# Tuning a minibinder against a halobacterial DUF6908 protein

A glutamate projects from a strand of the target, a DUF6908 domain-containing protein from Halobacteria, and meets arginines on the first helix of an 83-residue minibinder. Around it lie more acidic side chains, along with aromatic and aliphatic patches.

Target sequence: MNVVREILRAMNIESIDELDINDPVTITVQGYDDLTIERIADCQVSVAHHYVQRGDLMCDPEVVFAIDDDQWIPIEYTQHPLVHKYDKTGLDIDAFLKRWNTNLRNQGFLRAARNNCNRSE

Starting binder: SRIEKLQRLFHRLERLKEREDVEIDPSVLRFLPLVGEFLRRGGSDPARARRLAEEALARSSDEDVRINLESFIEFLEEEERRQ

Structure prediction before any mutation:
Amino acid sequence: MNVVREILRAMNIESIDELDINDPVTITVQGYDDLTIERIADCQVSVAHHYVQRGDLMCDPEVVFAIDDDQWIPIEYTQHPLVHKYDKTGLDIDAFLKRWNTNLRNQGFLRAARNNCNRSE
Amino acid sequence: SRIEKLQRLFHRLERLKEREDVEIDPSVLRFLPLVGEFLRRGGSDPARARRLAEEALARSSDEDVRINLESFIEFLEEEERRQ
Repeated sequence: MNVVREILRAMNIESIDELDINDPVTITVQGYDDLTIERIADCQVSVAHHYVQRGDLMCDPEVVFAIDDDQWIPIEYTQHPLVHKYDKTGLDIDAFLKRWNTNLRNQGFLRAARNNCNRSE
Repeated sequence: SRIEKLQRLFHRLERLKEREDVEIDPSVLRFLPLVGEFLRRGGSDPARARRLAEEALARSSDEDVRINLESFIEFLEEEERRQ
């Protein structure tokens, strides 16, 4: 998912080592659920859209990536309430990730990240 | 938000509990219901929850479980300061 790396770079984050664990980056685009990018372990990053149902925070979807030598390997996929997949060696979801990457770009999440950075100057 | 952070931590611990390659100490299973009660009741006793989380951390060897519990402890310490 190259758009997520581009978003982090636009926010002056060159590697996941620069993120504090459980201190997420949140990108808001009007009309869409917020995108959350969160380091959840030393070499794991969560990328998710969340929504609230009856007071509960739900994800649709959340993908956890294990990062190995700058490769982002999807190991866990969650879509509340019914879908959970885990494979420590890598999930076979490349078609979904390519589509999600395109959707995030078209919906304006990268542009929103860049605009936030430019305005803070 | 603070409550959303707690919900993310709770969901991650629940997923870790379901993984067969993760050893879950029984103290983690005693801690989890307190998080559920905390979410429903708005954090009525964070000091007790923190003590249980610290006990679970001391007994846990799985690195993902340990990182998750450390984040819970940090959250609960902040809640105690708010009381």

All structures and binding changes here come from a computational model that scores predicted interfaces, and none is measured. Each design is built on and compared with the baseline, the best design so far.

## 1. Arg19Phe

Arg19Phe gives a far poorer predicted binder. In a binder loop, Arg19 hydrogen bonds to target Tyr86 and rests against it. Phenylalanine could stack on a ring but cannot make that bond, and the model finds no reliable placement for the mutant.

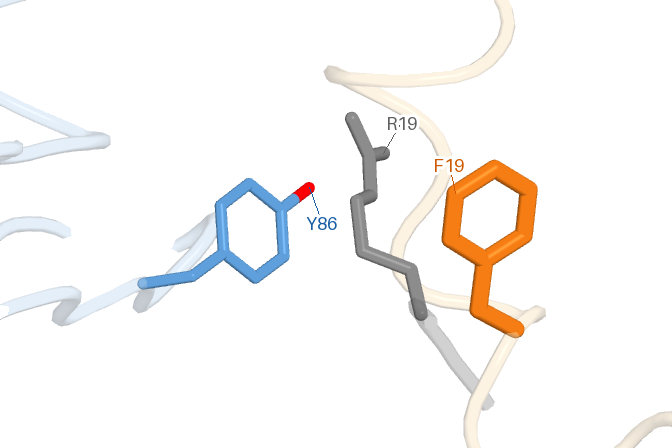
Arg19Phe beside target Tyr86, with the old side chain gray, the new one orange and the target blue. These views use one predicted model apiece and draw its polar contacts as dashes; the text goes by what most predictions agree on, which may be fewer bonds.

## 2. Arg15Gln/Ile67Val/Ser71Thr

Arg15Gln/Ile67Val/Ser71Thr is far inferior by the score. On helix 1, Arg15 forms salt bridges with target Glu62 and Glu76. On helix 4, Ile67 touches target Ile21 and Ala41, while Ser71 hydrogen bonds to target Asn22. The mutant's pose is uncertain. Lost charge is a plausible cause, but the mutations cannot be separated.

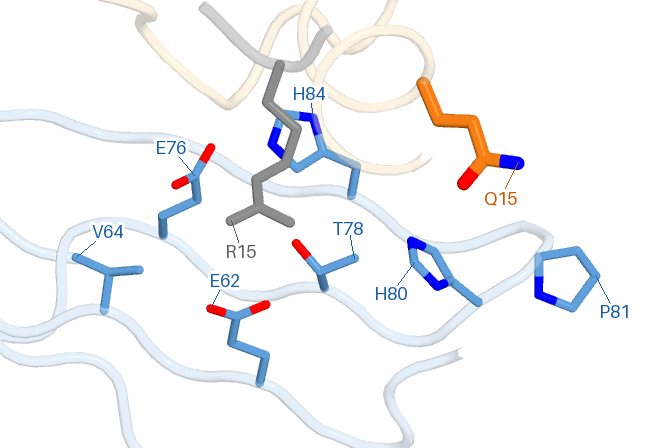
Arg15Gln overlaid on the earlier pose, near target Glu62, Glu76 and His84.

## 3. Arg12Tyr

With Arg12Tyr, the design is expected to be a much weaker binder. Arg12, on helix 1, bridges target Glu38 and Glu62 and lies against Ile40. A neutral ring cannot balance those carboxylates, which may be why no convincing complex emerges.

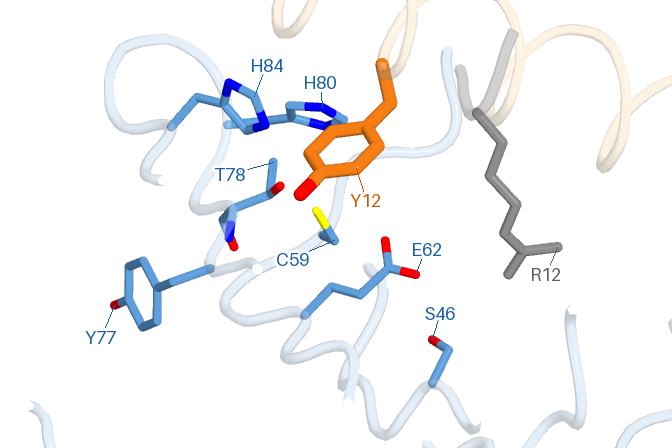
Arg12Tyr overlaid on the earlier pose, near target Ser46, Glu62 and His80.

## 4. Glu20Gln

Glu20Gln yields a better predicted binder and becomes the baseline. Neither side chain at this loop position keeps contact with the target, so the effect is probably indirect. Binder Arg19 trades its hydrogen bond to target Tyr86 for a salt bridge with Glu76. Binder Asp21 now leans on target Tyr86, and binder Asp64 hydrogen bonds to target Gln44. Removing a negative charge may also suit this acidic site.

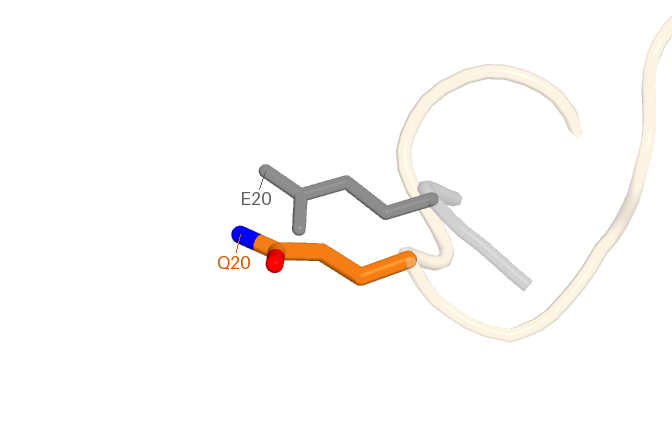
Glu20Gln, with no target residue near enough to draw.

## 5. Leu9Thr/Arg12Lys/Ile67Tyr

By the score, Leu9Thr/Arg12Lys/Ile67Tyr is far inferior. Leu9, on helix 1, only grazes target Asn22, whereas Arg12 and Ile67 are well engaged. Lysine keeps the charge but lacks arginine's forked hydrogen-bonding group, and tyrosine may crowd target Ile21 and Ala41. Without a dependable pose, both explanations remain guesses.

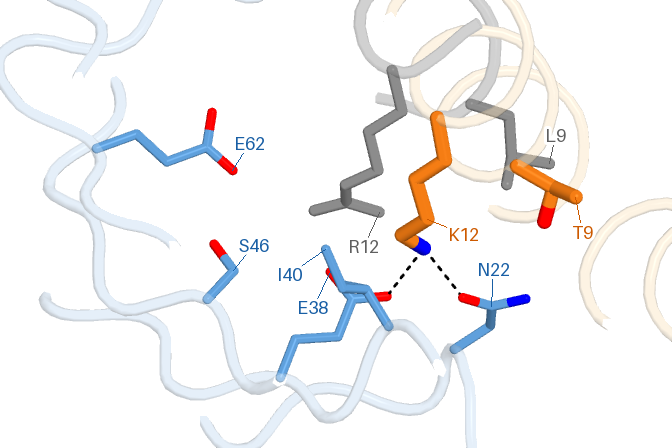
Arg12Lys and Leu9Thr near target Asn22, Glu38 and Glu62.

## 6. Arg19Phe

On the Gln20 background, Arg19Phe is a much poorer predicted binder. Here it removes a salt bridge to target Glu76 as well as arginine's packing against Tyr86. The binder cannot be placed with confidence, suggesting that a ring is no substitute.

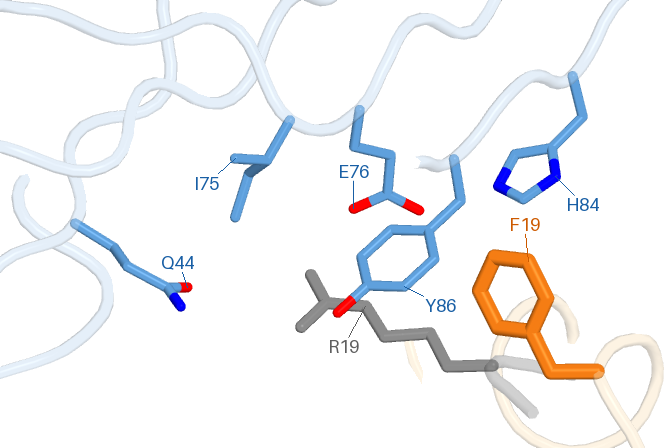
Arg19Phe near target Gln44, Glu76 and Tyr86.

## 7. Gln7Tyr/Arg12Leu/Asp21Tyr

Gln7Tyr/Arg12Leu/Asp21Tyr is expected to be a far weaker binder. In the baseline, Gln7 on helix 1 hydrogen bonds to the target backbone at Gly55 and Leu57, and Asp21 pairs with target Tyr86 and Lys88. Replacing both along with Arg12 probably strips out too much polar complementarity, though the new pose is unresolved.

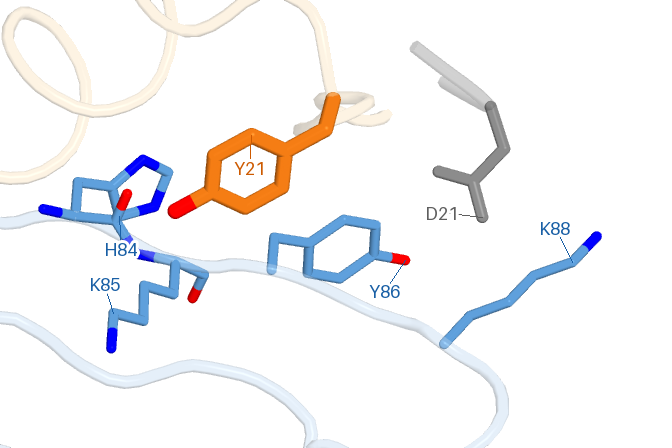
Asp21Tyr overlaid on the earlier pose, near target Tyr86 and Lys88.

## 8. His11Tyr

His11Tyr is about level by the score and is not kept. On helix 1, His11 touches target His80. Tyrosine instead reaches target His50, Leu57, Cys59 and Glu62, hydrogen bonding to the last. Losses may offset these gains: binder Arg15 gives up target Glu62, while target Leu57 loses packing from binder Glu4 and a backbone bond from binder Gln7.

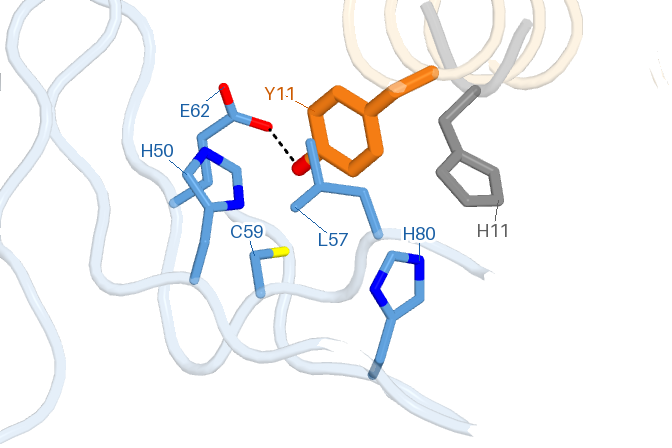
His11Tyr among target His50, Leu57, Cys59, Glu62 and His80.

## 9. Arg12Gln

Arg12Gln makes a far poorer predicted binder. Glutamine can donate hydrogen bonds, but it is shorter and cannot form salt bridges with target Glu38 and Glu62. No trustworthy pose results, so polarity alone appears insufficient here.

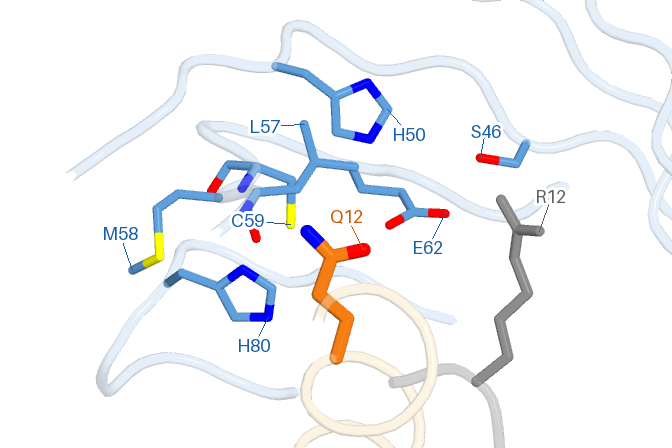
Arg12Gln overlaid on the earlier pose, near target Ser46, His50 and Glu62.

## 10. His11Tyr/Asn68Gln/Leu76Phe

His11Tyr/Asn68Gln/Leu76Phe is superior by the score, and all three mutations join the baseline. Tyr11 sits much as in design 8, adding target Met58. On helix 4, Asn68 has no stable partner, but the longer Gln68 hydrogen bonds to target Asn22 and the Ile40 backbone. Position 76, on the same helix, makes no lasting contact before or after. Because His11Tyr alone is neutral, Gln68 is a likely contributor, although this design does not isolate it.

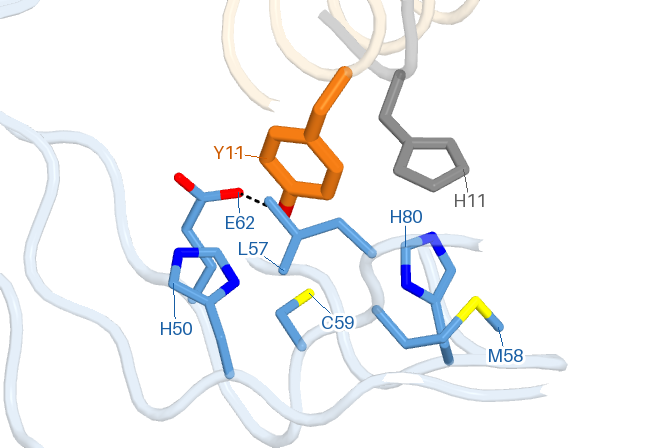
His11Tyr among target His50, Leu57, Met58, Cys59 and Glu62.

## 11. Arg19Phe/Asp64Asn/Phe72Val

For Arg19Phe/Asp64Asn/Phe72Val, the model expects much weaker binding. Arg19's contacts with target Gln44, Glu76 and Tyr86 give way to a ring resting on His84. Asn64 only brushes the target, without aspartate's bond to Gln44, and binder position 72 on helix 4 remains unengaged. Binder Tyr11 also loses its bond to target Glu62. Designs 1 and 6 make Arg19Phe the leading suspect.

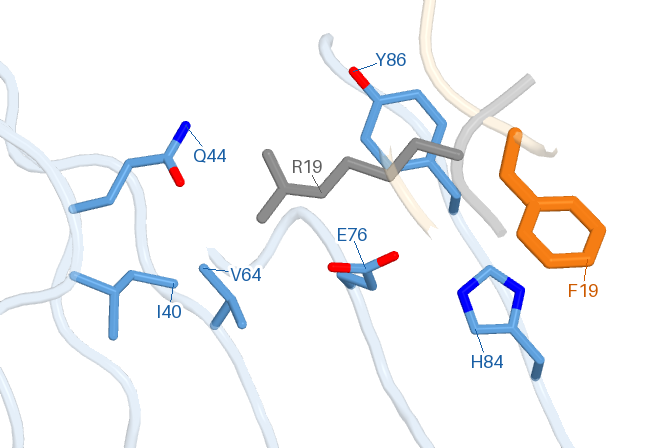
Arg19Phe near target Gln44, Glu76, His84 and Tyr86.

## 12. Ile3Arg/Glu18Val/Arg19Phe

Ile3Arg/Glu18Val/Arg19Phe is a far poorer predicted binder. On helix 1, Ile3 has no regular target contact, and Glu18 lies against target His84. The mutant has no clear docking position. Losing Arg19 could account for that, and a new arginine at the helix's other end evidently fails to compensate.

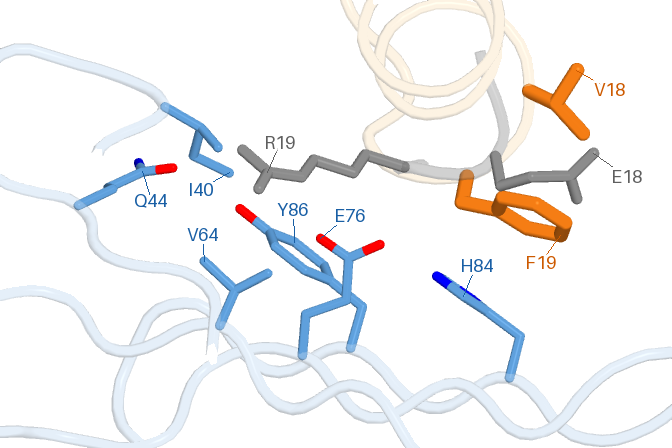
Arg19Phe and Glu18Val near target Glu76, His84 and Tyr86.

## 13. Ile67Leu

Ile67Leu leaves predicted binding essentially unchanged, so the baseline keeps isoleucine. Leucine covers the same target residues, Ile21 and Ala41. This hydrophobic patch seems to accept either branching pattern at the same size.

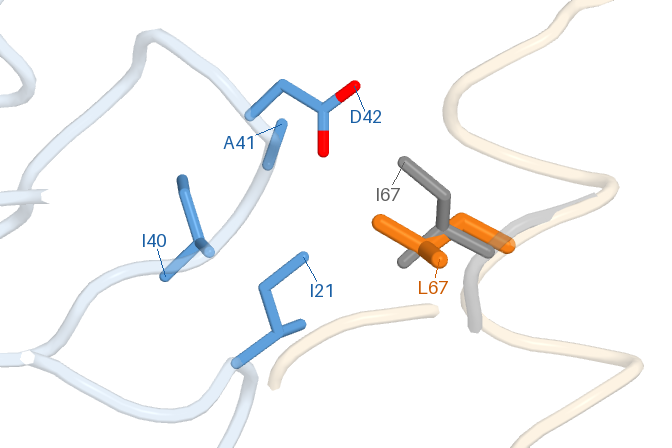
Ile67Leu beside target Ile21 and Ala41.

## 14. Ile67Thr

Ile67Thr is inferior by the score. The smaller, more polar threonine still touches target Ile21 but no longer reaches Ala41, and contacts along binder helix 1 also shift. Together with the leucine result, this suggests that the patch needs enough nonpolar bulk to span it.

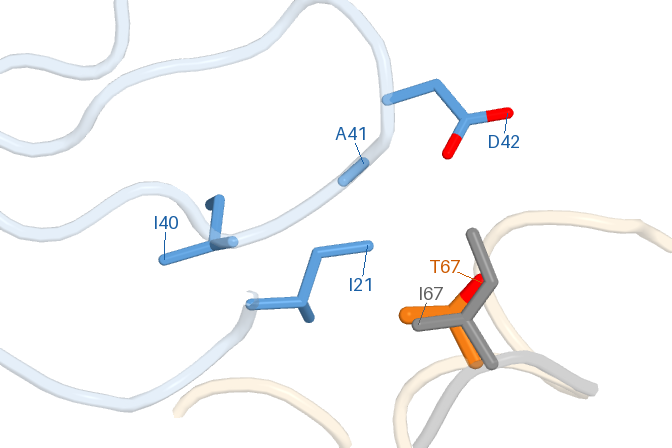
Ile67Thr beside target Ile21 and Ala41.

## 15. Glu4His/Arg19Phe/Asp21Gly

Glu4His/Arg19Phe/Asp21Gly is expected to be a much weaker binder. On helix 1, His4 gains contact with target Val52 and Leu57, while Phe19 settles against target His84 and Tyr86. However, the loop's salt bridges to target Glu76 and Lys88 vanish, as do its hydrogen bonds to Gln44 and Tyr86. New packing apparently cannot repay those polar losses.

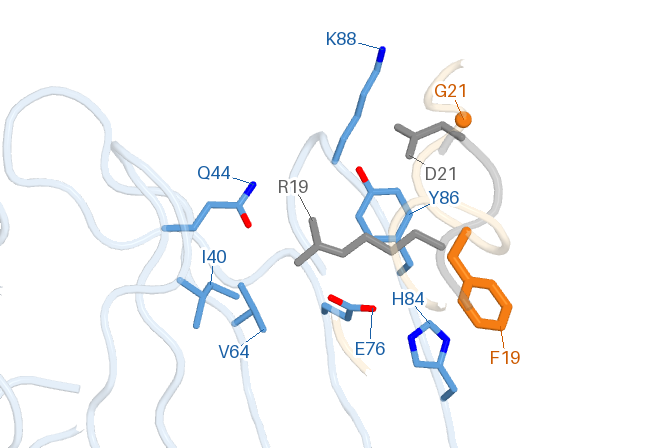
Arg19Phe and Asp21Gly near target Glu76, Tyr86 and Lys88.

## 16. Gln68Asn

The reversion Gln68Asn is far inferior by the score. One methylene shorter, asparagine probably cannot reach target Asn22 and the Ile40 backbone, and the pose becomes unreliable. This isolates Gln68 as important in this background. Yet design 8 docks with Asn68 and differs only in having Leu76, so the need for glutamine seems to depend on context.

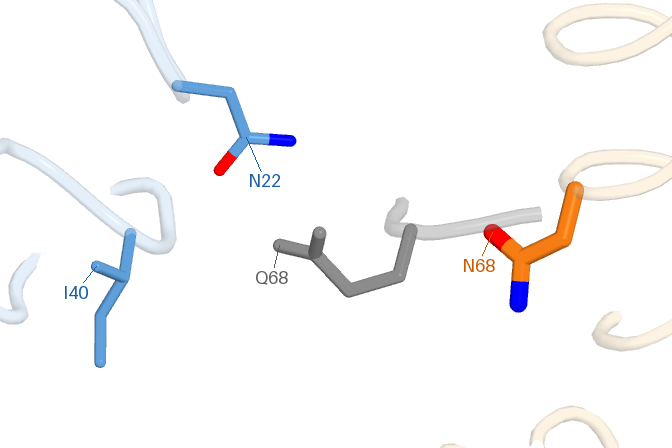
Gln68Asn overlaid on the earlier pose, near target Asn22 and Ile40.

## What the target wants

The best overall is design 10, which carries Glu20Gln plus His11Tyr/Asn68Gln/Leu76Phe. It is a far better predicted binder than the start, with a confidently modelled interface.

Final binder: SRIEKLQRLFYRLERLKERQDVEIDPSVLRFLPLVGEFLRRGGSDPARARRLAEEALARSSDEDVRIQLESFIEFFEEEERRQ

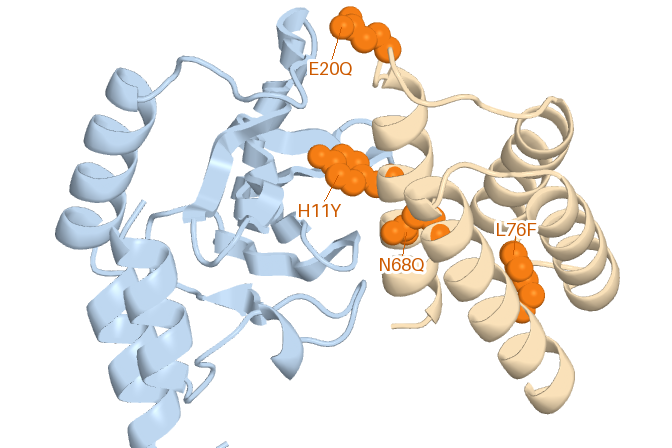
The final complex, with the target pale blue, the binder pale orange and mutated side chains as orange spheres.

The predictions favor arginine at binder position 12, facing target Glu38 and Glu62, and at position 19, facing target Gln44, Glu76 and Tyr86. Every design replacing either fares far worse. Binder Gln7, Tyr11, Arg15 and Asp21 extend this polar network, though their individual benefits are not established.

On helix 4, the predictions favor isoleucine or leucine at position 67, over target Ile21 and Ala41, and a long amide at 68, reaching target Asn22 and the Ile40 backbone. In the loop, they prefer neutral glutamine to glutamate at 20. The changes they argue against are trading salt bridges for aromatic packing, making position 67 small and polar, and shortening Gln68 in the final design.